Side-chain swaps in an antibody Fv against a DUF3887 domain-containing protein

The target was a DUF3887 domain-containing protein from Eubacteriales: MNVPINSKEFTDFISDNNLFQLTQEKLTTCLKNWWTHDKAAFLEDMNADLETVLKKYNFENDGVSFSKSYSYDPPMDYISVWIHIFDEENNYICEYTAFYDLELQIFDDKIK

The starting Fv, with its heavy chain (HC) and light chain (LC) each numbered sequentially, was: VH: QVQLVQSGAEVKKPGASVKLSCKASGYSFFFYRLNWVRQAPGQGLEWIGRISMYFRFSSYAQKFQGRATLTADESTSTAYMELSSLRSEDTAVYFCAREMSRSKAEPFDYWGQGTLVTVSS VL: DIQMTQSPSSLSASVGDRVTITCRASQSIGNELNWYQQKPGKAPKLLIYAASSLQSGVPSRFSGSGSGTDFTLTISSLQPEDFATYYCQQDLTLRSTFGQGTKVEIK

Modelled complex:
């Protein structure tokens, strides 16, 4: 059985398209919008204000996944990129995931 | 004072379409995702779909793909759900619900009052 | 789609009873499980999100637990206003699904 994945091509795709850099920028936009529109929820979930999160927290690039979802008609190919967020003391806070179409246009994101 | 106020009851014949509205107030309509859920008489909750005004993207339960369409008018803070090719089993109360912003899960924290759609000959 | 199965479908209980409702997912959903209460003629009300987080304004007699595929909603001492139908919901995927509901009735 041949899995239709070439590891070097996958790694090159990630770096050639700067997927983690792109996703770090999307995360920054998400955090700023969250602070603007629901500061109370931000403070509760992130345990700090926006400035502290942006300047002091660690954002670790963690993974990329290529997926085919049959939940759409027609079925949808998409790319997920996720970043782990840790506080100043390196305690895990949450994970940001951005979802891209194959043209690298973001169509959704999630914090969990 | 978050409010979701839905349009009035509808009576439709099989094969018709219906377009329901959900007017939001008291929060940033553009930022929060909005979901549609229905409940047939005496039955449980059934998720229909979700719209992100921010990303301009909608997703649907498999059962409703091709029949349901979610849209929004940002200038009036109003979301719409259109359901086509109606059948008697589409008789239900239809709810809109706001998705809680950026929590560790995506629960629905505020709901509209519901709109009854009756499909009969 | 991820299937959510609640147990029991209904139960009868008295004021003061401890009530336990379970929800099982057809595949692991981590902790992305929410609980709702619905009274006749009303919209559902959020009780618990992320398996165990209590929504603001919800009494502390409600609690949620579990992860993976098995989840529990507990009412530690049932009150008259708690007679309702309870639904679990998964929100792990881009497609959410609800359990079929558990009706809690007065004995």
């Amino acid at each position: 059985m041949n899995v239709p994945i070439n590891s070097k091509e996958f790694t090159d795709f990630i770096s050639d398209n700067n997927l983690f850099q792109l996703t770090q920028e999307k995360l920054t936009t998400c955090l700023k919008n969250w602070w603007t529109h629901d500061k109370a929820a931000f403070l509760e979930d992130m345990n700090a204000d926006l400035e502290t999160v942006l300047k002091k927290y660690n954002f670790e690039n963690d993974g990329v996944s290529f997926s085919k979802s049959y939940s759409y008609d027609p079925p949808m190919d998409y790319i997920s990129v996720w970043i782990h967020i840790f506080d100043e003391e390196n305690n895990y806070i949450c994970e940001y995931t951005a979802f891209y179409d194959l043209e690298l246009q973001i169509f959704d994101d999630k914090i969990k | 004072q978050v409010q979701l106020v839905q349009s009035g009851a509808e009576v439709k014949k099989p094969g018709a379409s219906v377009k329901l509205s959900c007017k939001a107030s008291g929060y940033s309509f553009f930022f929060y995702r909005l979901n549609w859920v229905r409940q047939a008489p005496g039955q449980g909750l059934e998720w229909i779909g979700r719209i992100s005004m921010y990303f301009r993207f909608s997703s649907y339960a498999q059962k409703f793909q091709g029949r349901a369409t979610l849209t929004a008018d940002e200038s009036t803070s109003t979301a719409y759900m259109e359901l086509s090719s109606l059948r008697s089993e589409d008789t239900a109360v239809y709810f809109c619900a706001r998705e809680m912003s950026r929590s560790k899960a995506e629960p629905f924290d505020y709901w509209g009052q519901g709109t009854l759609v009756t499909v009969s000959s | 789609d991820i299937q959510m199965t609640q147990s029991p479908s209904s139960l009868s209980a008295s004021v003061g009873d401890r009530v336990t409702i379970t929800c099982r997912a057809s595949q692991s959903i981590g902790n992305e499980l929410n609980w709702y209460q619905q009274k006749p003629g009303k919209a559902p009300k959020l009780l618990i999100y992320a398996a165990s987080s209590l929504q603001s304004g919800v009494p502390s007699r409600f609690s949620g637990s579990g992860s993976g595929t098995d989840f529990t909603l507990t009412i530690s001492s049932l009150q008259p206003e708690d007679f309702a139908t309870y639904y679990c919901q998964q929100d792990l995927t881009l497609r959410s699904t609800f359990g079929q509901g558990t009706k809690v009735e007065i004995k």

All structures and binding effects described here were predicted by computation, and none should be taken as an experimental result.

1. With HC Tyr32→Asp + HC Lys104→His + LC Leu94→Ile, the design came out behind the starting Fv in the prediction. In CDR-H1, Tyr32 had hydrogen-bonded to target Asp38, whereas aspartate found no stable partner and may have been repelled by the like charge. HC Phe31 also lost its packing against target His37. HC His104 stayed peripheral and LC Ile94 still met target Tyr72, so position 32 was the likeliest cause, though it was not isolated.

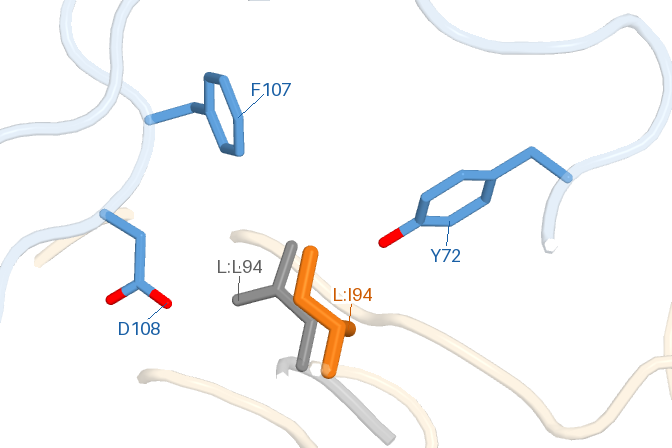
LC Leu94→Ile near target Tyr72, Phe107 and Asp108, with the old side chain gray, the new one orange and target residues blue. Here and below, any dashes link polar atoms that lie close in one sampled model; the description keeps to bonds found in a majority of the models.

2. HC Ser28→Arg weakened the modelled interaction relative to the starting Fv, still the current lead. The small CDR-H1 serine had both hydrogen-bonded to and rested against target His37, while the long arginine only grazed target Thr36. HC Tyr32 and Ser101 picked up contacts with target His37, but the links from HC Tyr32 to target Asp38 and from HC Arg50 to target Asp108 disappeared.

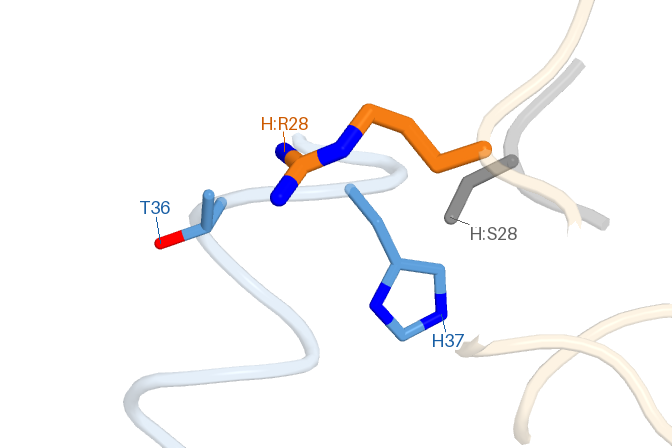
HC Ser28→Arg beside target Thr36 and His37.

3. The combination HC Phe57→Tyr + HC Ser59→Tyr + LC Tyr49→Phe fell behind in the prediction. In CDR-H2, Phe57 had lain against target Tyr72, Met76 and Phe107, of which its replacement kept only Phe107. HC Tyr59 reached target Tyr72 and Phe107, but HC Arg50 lost its salt bridge to target Asp108. The LC framework position made no lasting contact either way. The neighbouring tyrosines may have competed for one hydrophobic patch.

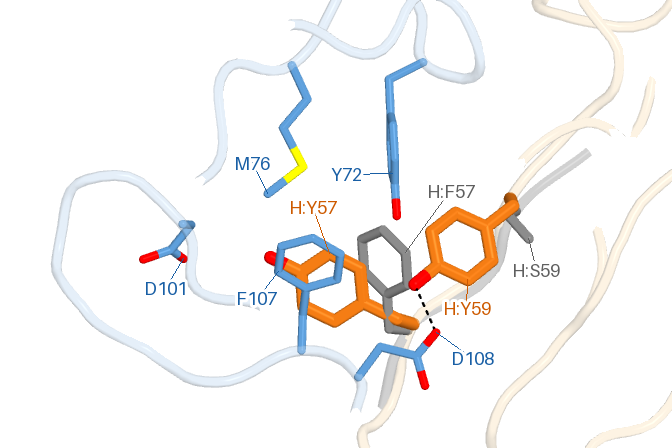
HC Phe57→Tyr + HC Ser59→Tyr with target Tyr72, Met76, Phe107 and Asp108.

4. HC Phe55→Gln made the modelled interaction much weaker. This CDR-H2 ring had covered the target stretch from Ile106 to Asp109. The glutamine design could not be placed reliably on the target, leaving its contacts unknown, but a flexible polar side chain was presumably a poor substitute for a broad aromatic face.

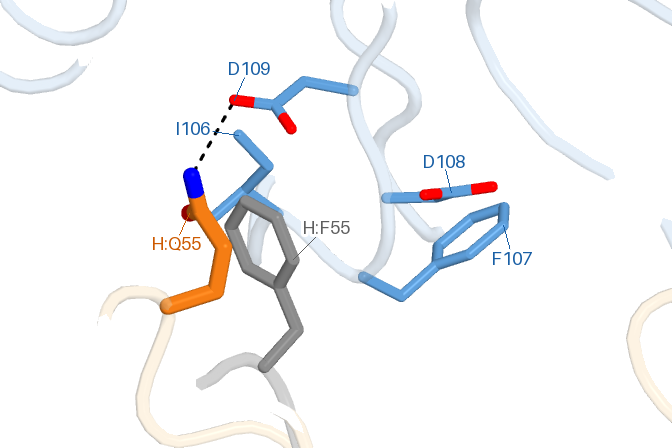
HC Phe55→Gln with target Ile106, Phe107, Asp108 and Asp109.

5. HC Ser52→Asn came out ahead in the prediction. Serine at this CDR-H2 position had made no persistent contact, whereas the longer amide hydrogen-bonded to target Asp108, already a partner of HC Arg33 and Arg50. HC Ser101 also gained a hydrogen bond to target Asp38. The extra reach probably let asparagine join the polar network around the carboxylate. This design became the current lead, and Asn52 was carried forward.

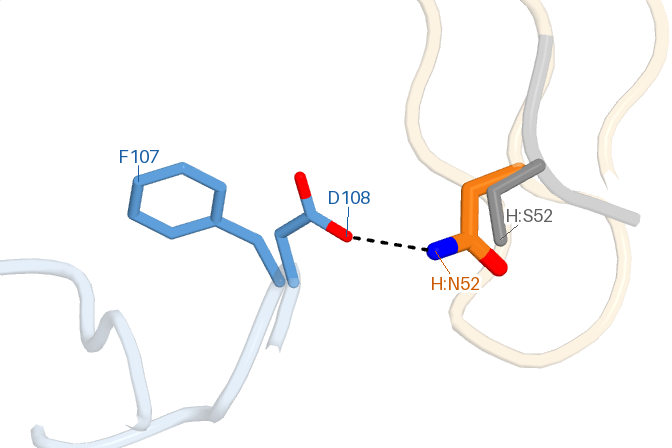
HC Ser52→Asn next to target Phe107 and Asp108.

6. HC Tyr32→Ser left the design far behind the current lead in the prediction. The hydrogen bond from position 32 to target Asp38 vanished, as did those from HC Ser28 to target His37 and from HC Ser101 to target Asp38. These wider losses suggested that the ring helped to position its neighbours, which a small hydroxyl-bearing residue could not do.

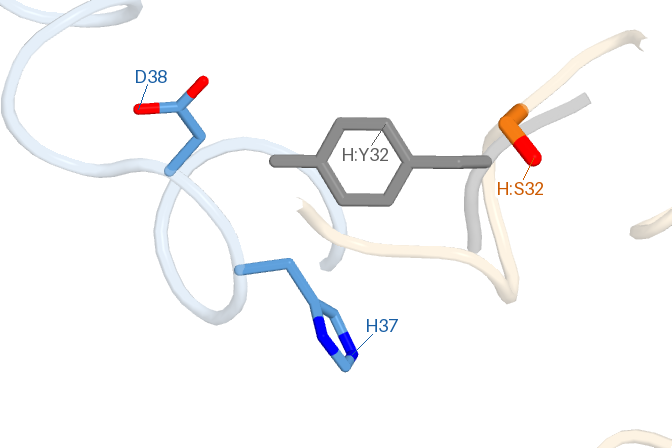
HC Tyr32→Ser near target His37 and Asp38.

7. When HC Ser28→Arg was repeated alongside Asn52, the modelled interaction got weaker. Arginine now lay against target His37 but lacked the serine's hydrogen bond, and HC Phe31 lost contact with target Trp34. A new salt bridge from HC Arg102 to target Asp45 did not compensate, nor did HC Gln65 packing against target Tyr72 and Asp73. Both Arg28 designs thus pointed to the value of the serine's bond.

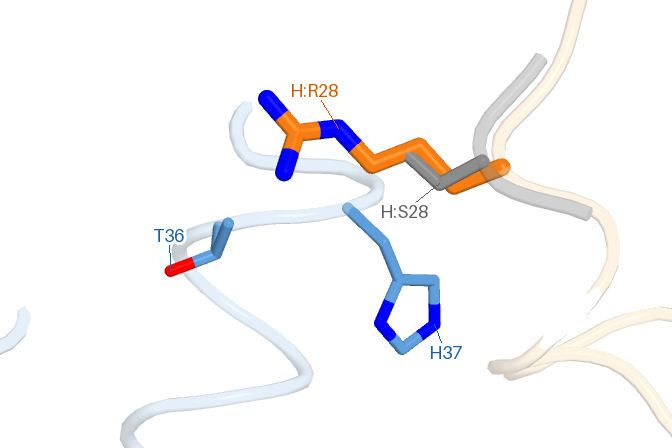
HC Ser28→Arg with target Thr36 and His37.

8. The swap HC Arg50→Lys weakened the modelled interaction. Arginine had formed a salt bridge from CDR-H2 to target Asp108, while lysine held no steady contact. Positive charge alone was apparently insufficient without the reach and forked geometry of the guanidinium group.

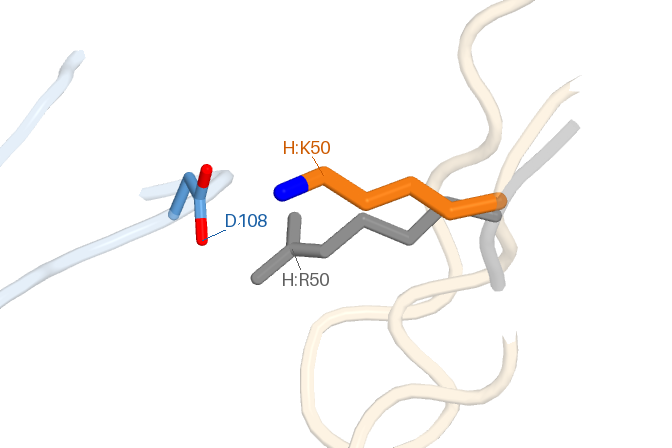
HC Arg50→Lys and target Asp108.

9. A design bearing HC Ser28→Glu + HC Ser101→Pro + LC Leu94→Gln came out behind in the prediction. HC Glu28 touched target His37 without the former hydrogen bond, and proline in CDR-H3, having no hydroxyl, gave up the bond to target Asp38. LC Gln94 exchanged packing against target Tyr72 for a hydrogen bond. HC Arg102 left target Trp34 and gained contacts with target Ala41 and Glu44. The lost serine bonds plausibly mattered, but no single swap could be blamed.

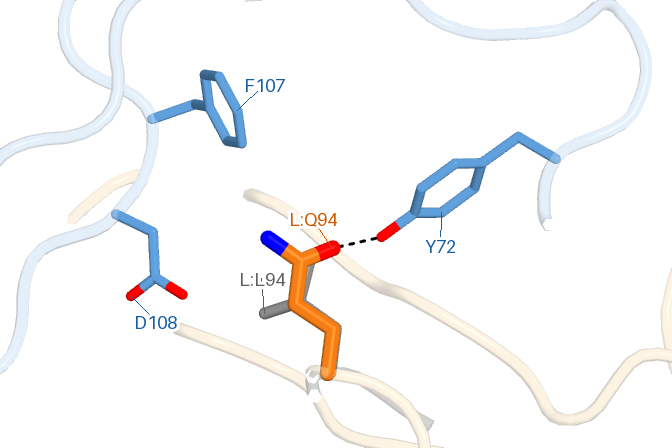
LC Leu94→Gln near target Tyr72, Phe107 and Asp108.

10. After HC Phe31→Gln, the modelled interaction was weaker. In the current lead this CDR-H1 ring spanned Asn33, Trp34 and His37 on a target helix, and glutamine retained only His37. Hydrogen bonds from HC Tyr32 and Ser101 to target Asp38 also went, suggesting that the ring helped seat the surrounding loops.

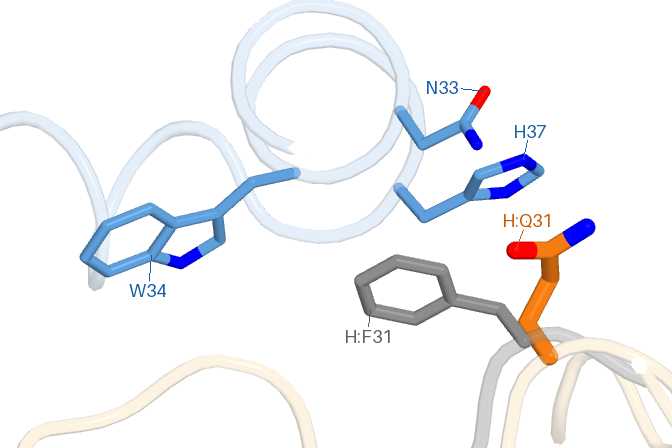
HC Phe31→Gln beside target Asn33, Trp34 and His37.

11. HC Ser103→Tyr put the design behind in the prediction. The CDR-H3 serine had only brushed target Trp34, Asp45 and Ile111, and the larger tyrosine merely brushed the last two. HC Lys104 gained packing against target Lys112. These contacts did not explain the decline.

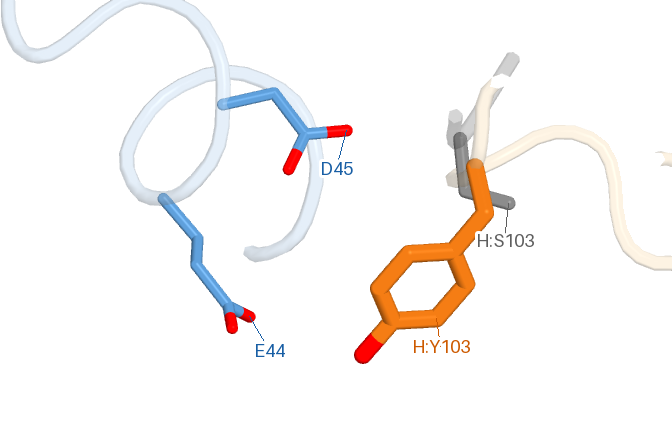
HC Ser103→Tyr near target Glu44 and Asp45.

12. With HC Phe31→Tyr + HC Lys104→Ser + LC Arg95→Pro, the modelled interaction was essentially unchanged. HC Tyr31 preserved the ring contacts with target Asn33, Trp34 and His37, and HC position 104 remained marginal. In CDR-L3, proline lost the arginine's packing and backbone hydrogen bond at target Ser71, and LC Leu94 parted from target Tyr72. These LC contacts seemed dispensable, unless another swap offset their loss. The current lead was retained.

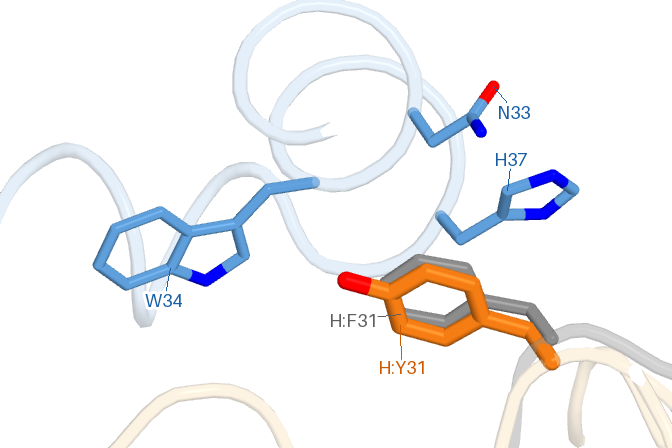
HC Phe31→Tyr beside target Asn33, Trp34 and His37.

13. HC Lys104→Ile came out behind in the prediction. The CDR-H3 lysine had made only glancing contact with target Asp45 and Lys112. Isoleucine packed against that Lys112, and the LC Leu92 backbone gained a hydrogen bond to target Lys110, so the contacts offered no clear reason for the result.

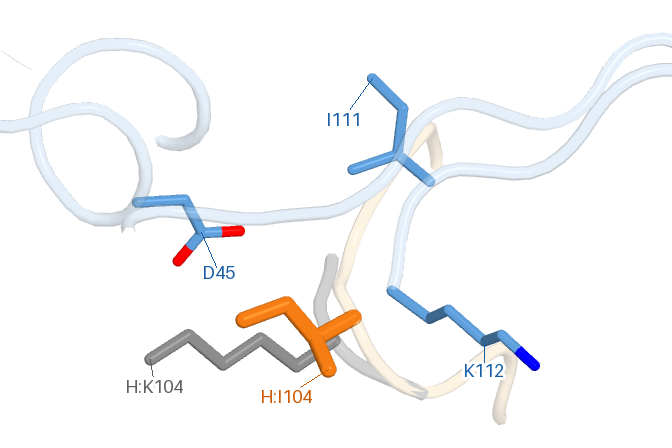
HC Lys104→Ile with target Asp45, Ile111 and Lys112.

14. The combination HC Tyr32→Phe + HC Phe55→Tyr + HC Arg102→Tyr strengthened the modelled interaction. HC Phe32 packed against target Asp38 instead of hydrogen-bonding to it, consistent with the ring mattering more than the hydroxyl. HC Tyr55 still covered target Ile106 to Asp109 and added a hydrogen bond to Asp109. In CDR-H3, Tyr102 replaced the salt bridge to target Asp109 with a hydrogen bond, kept contact with target Cys30 and Trp34, and extended its packing across target Asp109, Lys110 and Ile111. Nearby, HC Ser101 gained a bond to target Trp34, and HC Lys104 settled against target Lys112. Tyrosine probably suited this mix of nonpolar and acidic surface, although no swap was tested alone. All three were carried into the new current lead.

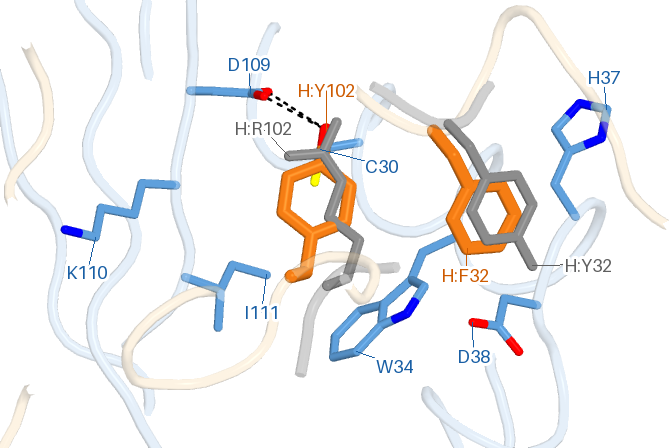
HC Arg102→Tyr + HC Tyr32→Phe among target Cys30, Trp34, Asp38, Asp109, Lys110 and Ile111.

15. HC Phe57→Tyr, made singly on the current lead, weakened the modelled interaction. The ring kept target Met76 and Phe107 but lost target Tyr72, a contact it had also lost in design 3. The added hydroxyl presumably fitted this largely hydrophobic patch poorly.

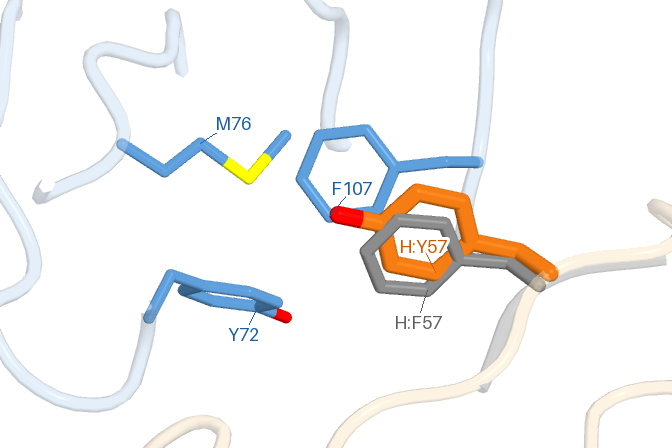
HC Phe57→Tyr with target Tyr72, Met76 and Phe107.

The best overall was design 14, which carried HC Tyr32→Phe + HC Ser52→Asn + HC Phe55→Tyr + HC Arg102→Tyr. It came out far ahead of the starting Fv in the prediction, with a confidently modelled interface. Its sequence was: VH: QVQLVQSGAEVKKPGASVKLSCKASGYSFFFFRLNWVRQAPGQGLEWIGRINMYYRFSSYAQKFQGRATLTADESTSTAYMELSSLRSEDTAVYFCAREMSYSKAEPFDYWGQGTLVTVSS VL: DIQMTQSPSSLSASVGDRVTITCRASQSIGNELNWYQQKPGKAPKLLIYAASSLQSGVPSRFSGSGSGTDFTLTISSLQPEDFATYYCQQDLTLRSTFGQGTKVEIK

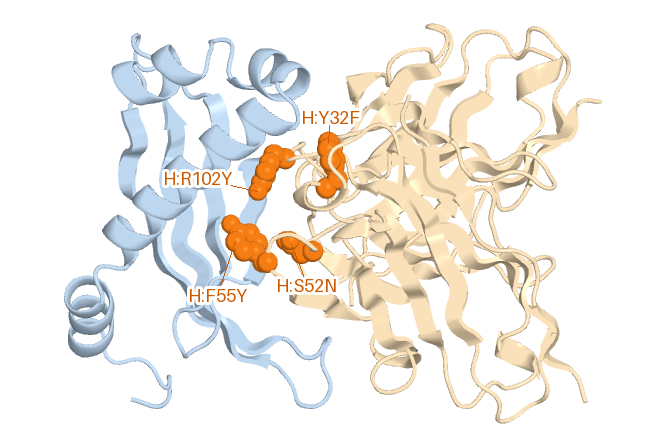
The whole final complex, with the target pale blue, the binder pale orange and side chains that differ from the start as orange spheres.

Taken together, the predictions favored an interface carried mainly by the HC loops. Around target Asp108 and Asp109, the best design placed arginines at HC 33 and 50, asparagine at HC 52 and tyrosines at HC 55 and 102, combining charge, hydrogen-bond donors and broad rings. Along target Asn33 to Asp38, the predictions favored aromatic residues at HC 31 and 32, flanked by hydrogen-bonding serines at HC 28 and, less certainly, HC 101. The patch of target Tyr72, Met76 and Phe107 was better matched by phenylalanine than by tyrosine at HC 57. The predictions argued against non-aromatic polar residues at HC 31, 32 and 55, arginine at HC 28, lysine at HC 50, tyrosine at HC 103 and isoleucine at HC 104.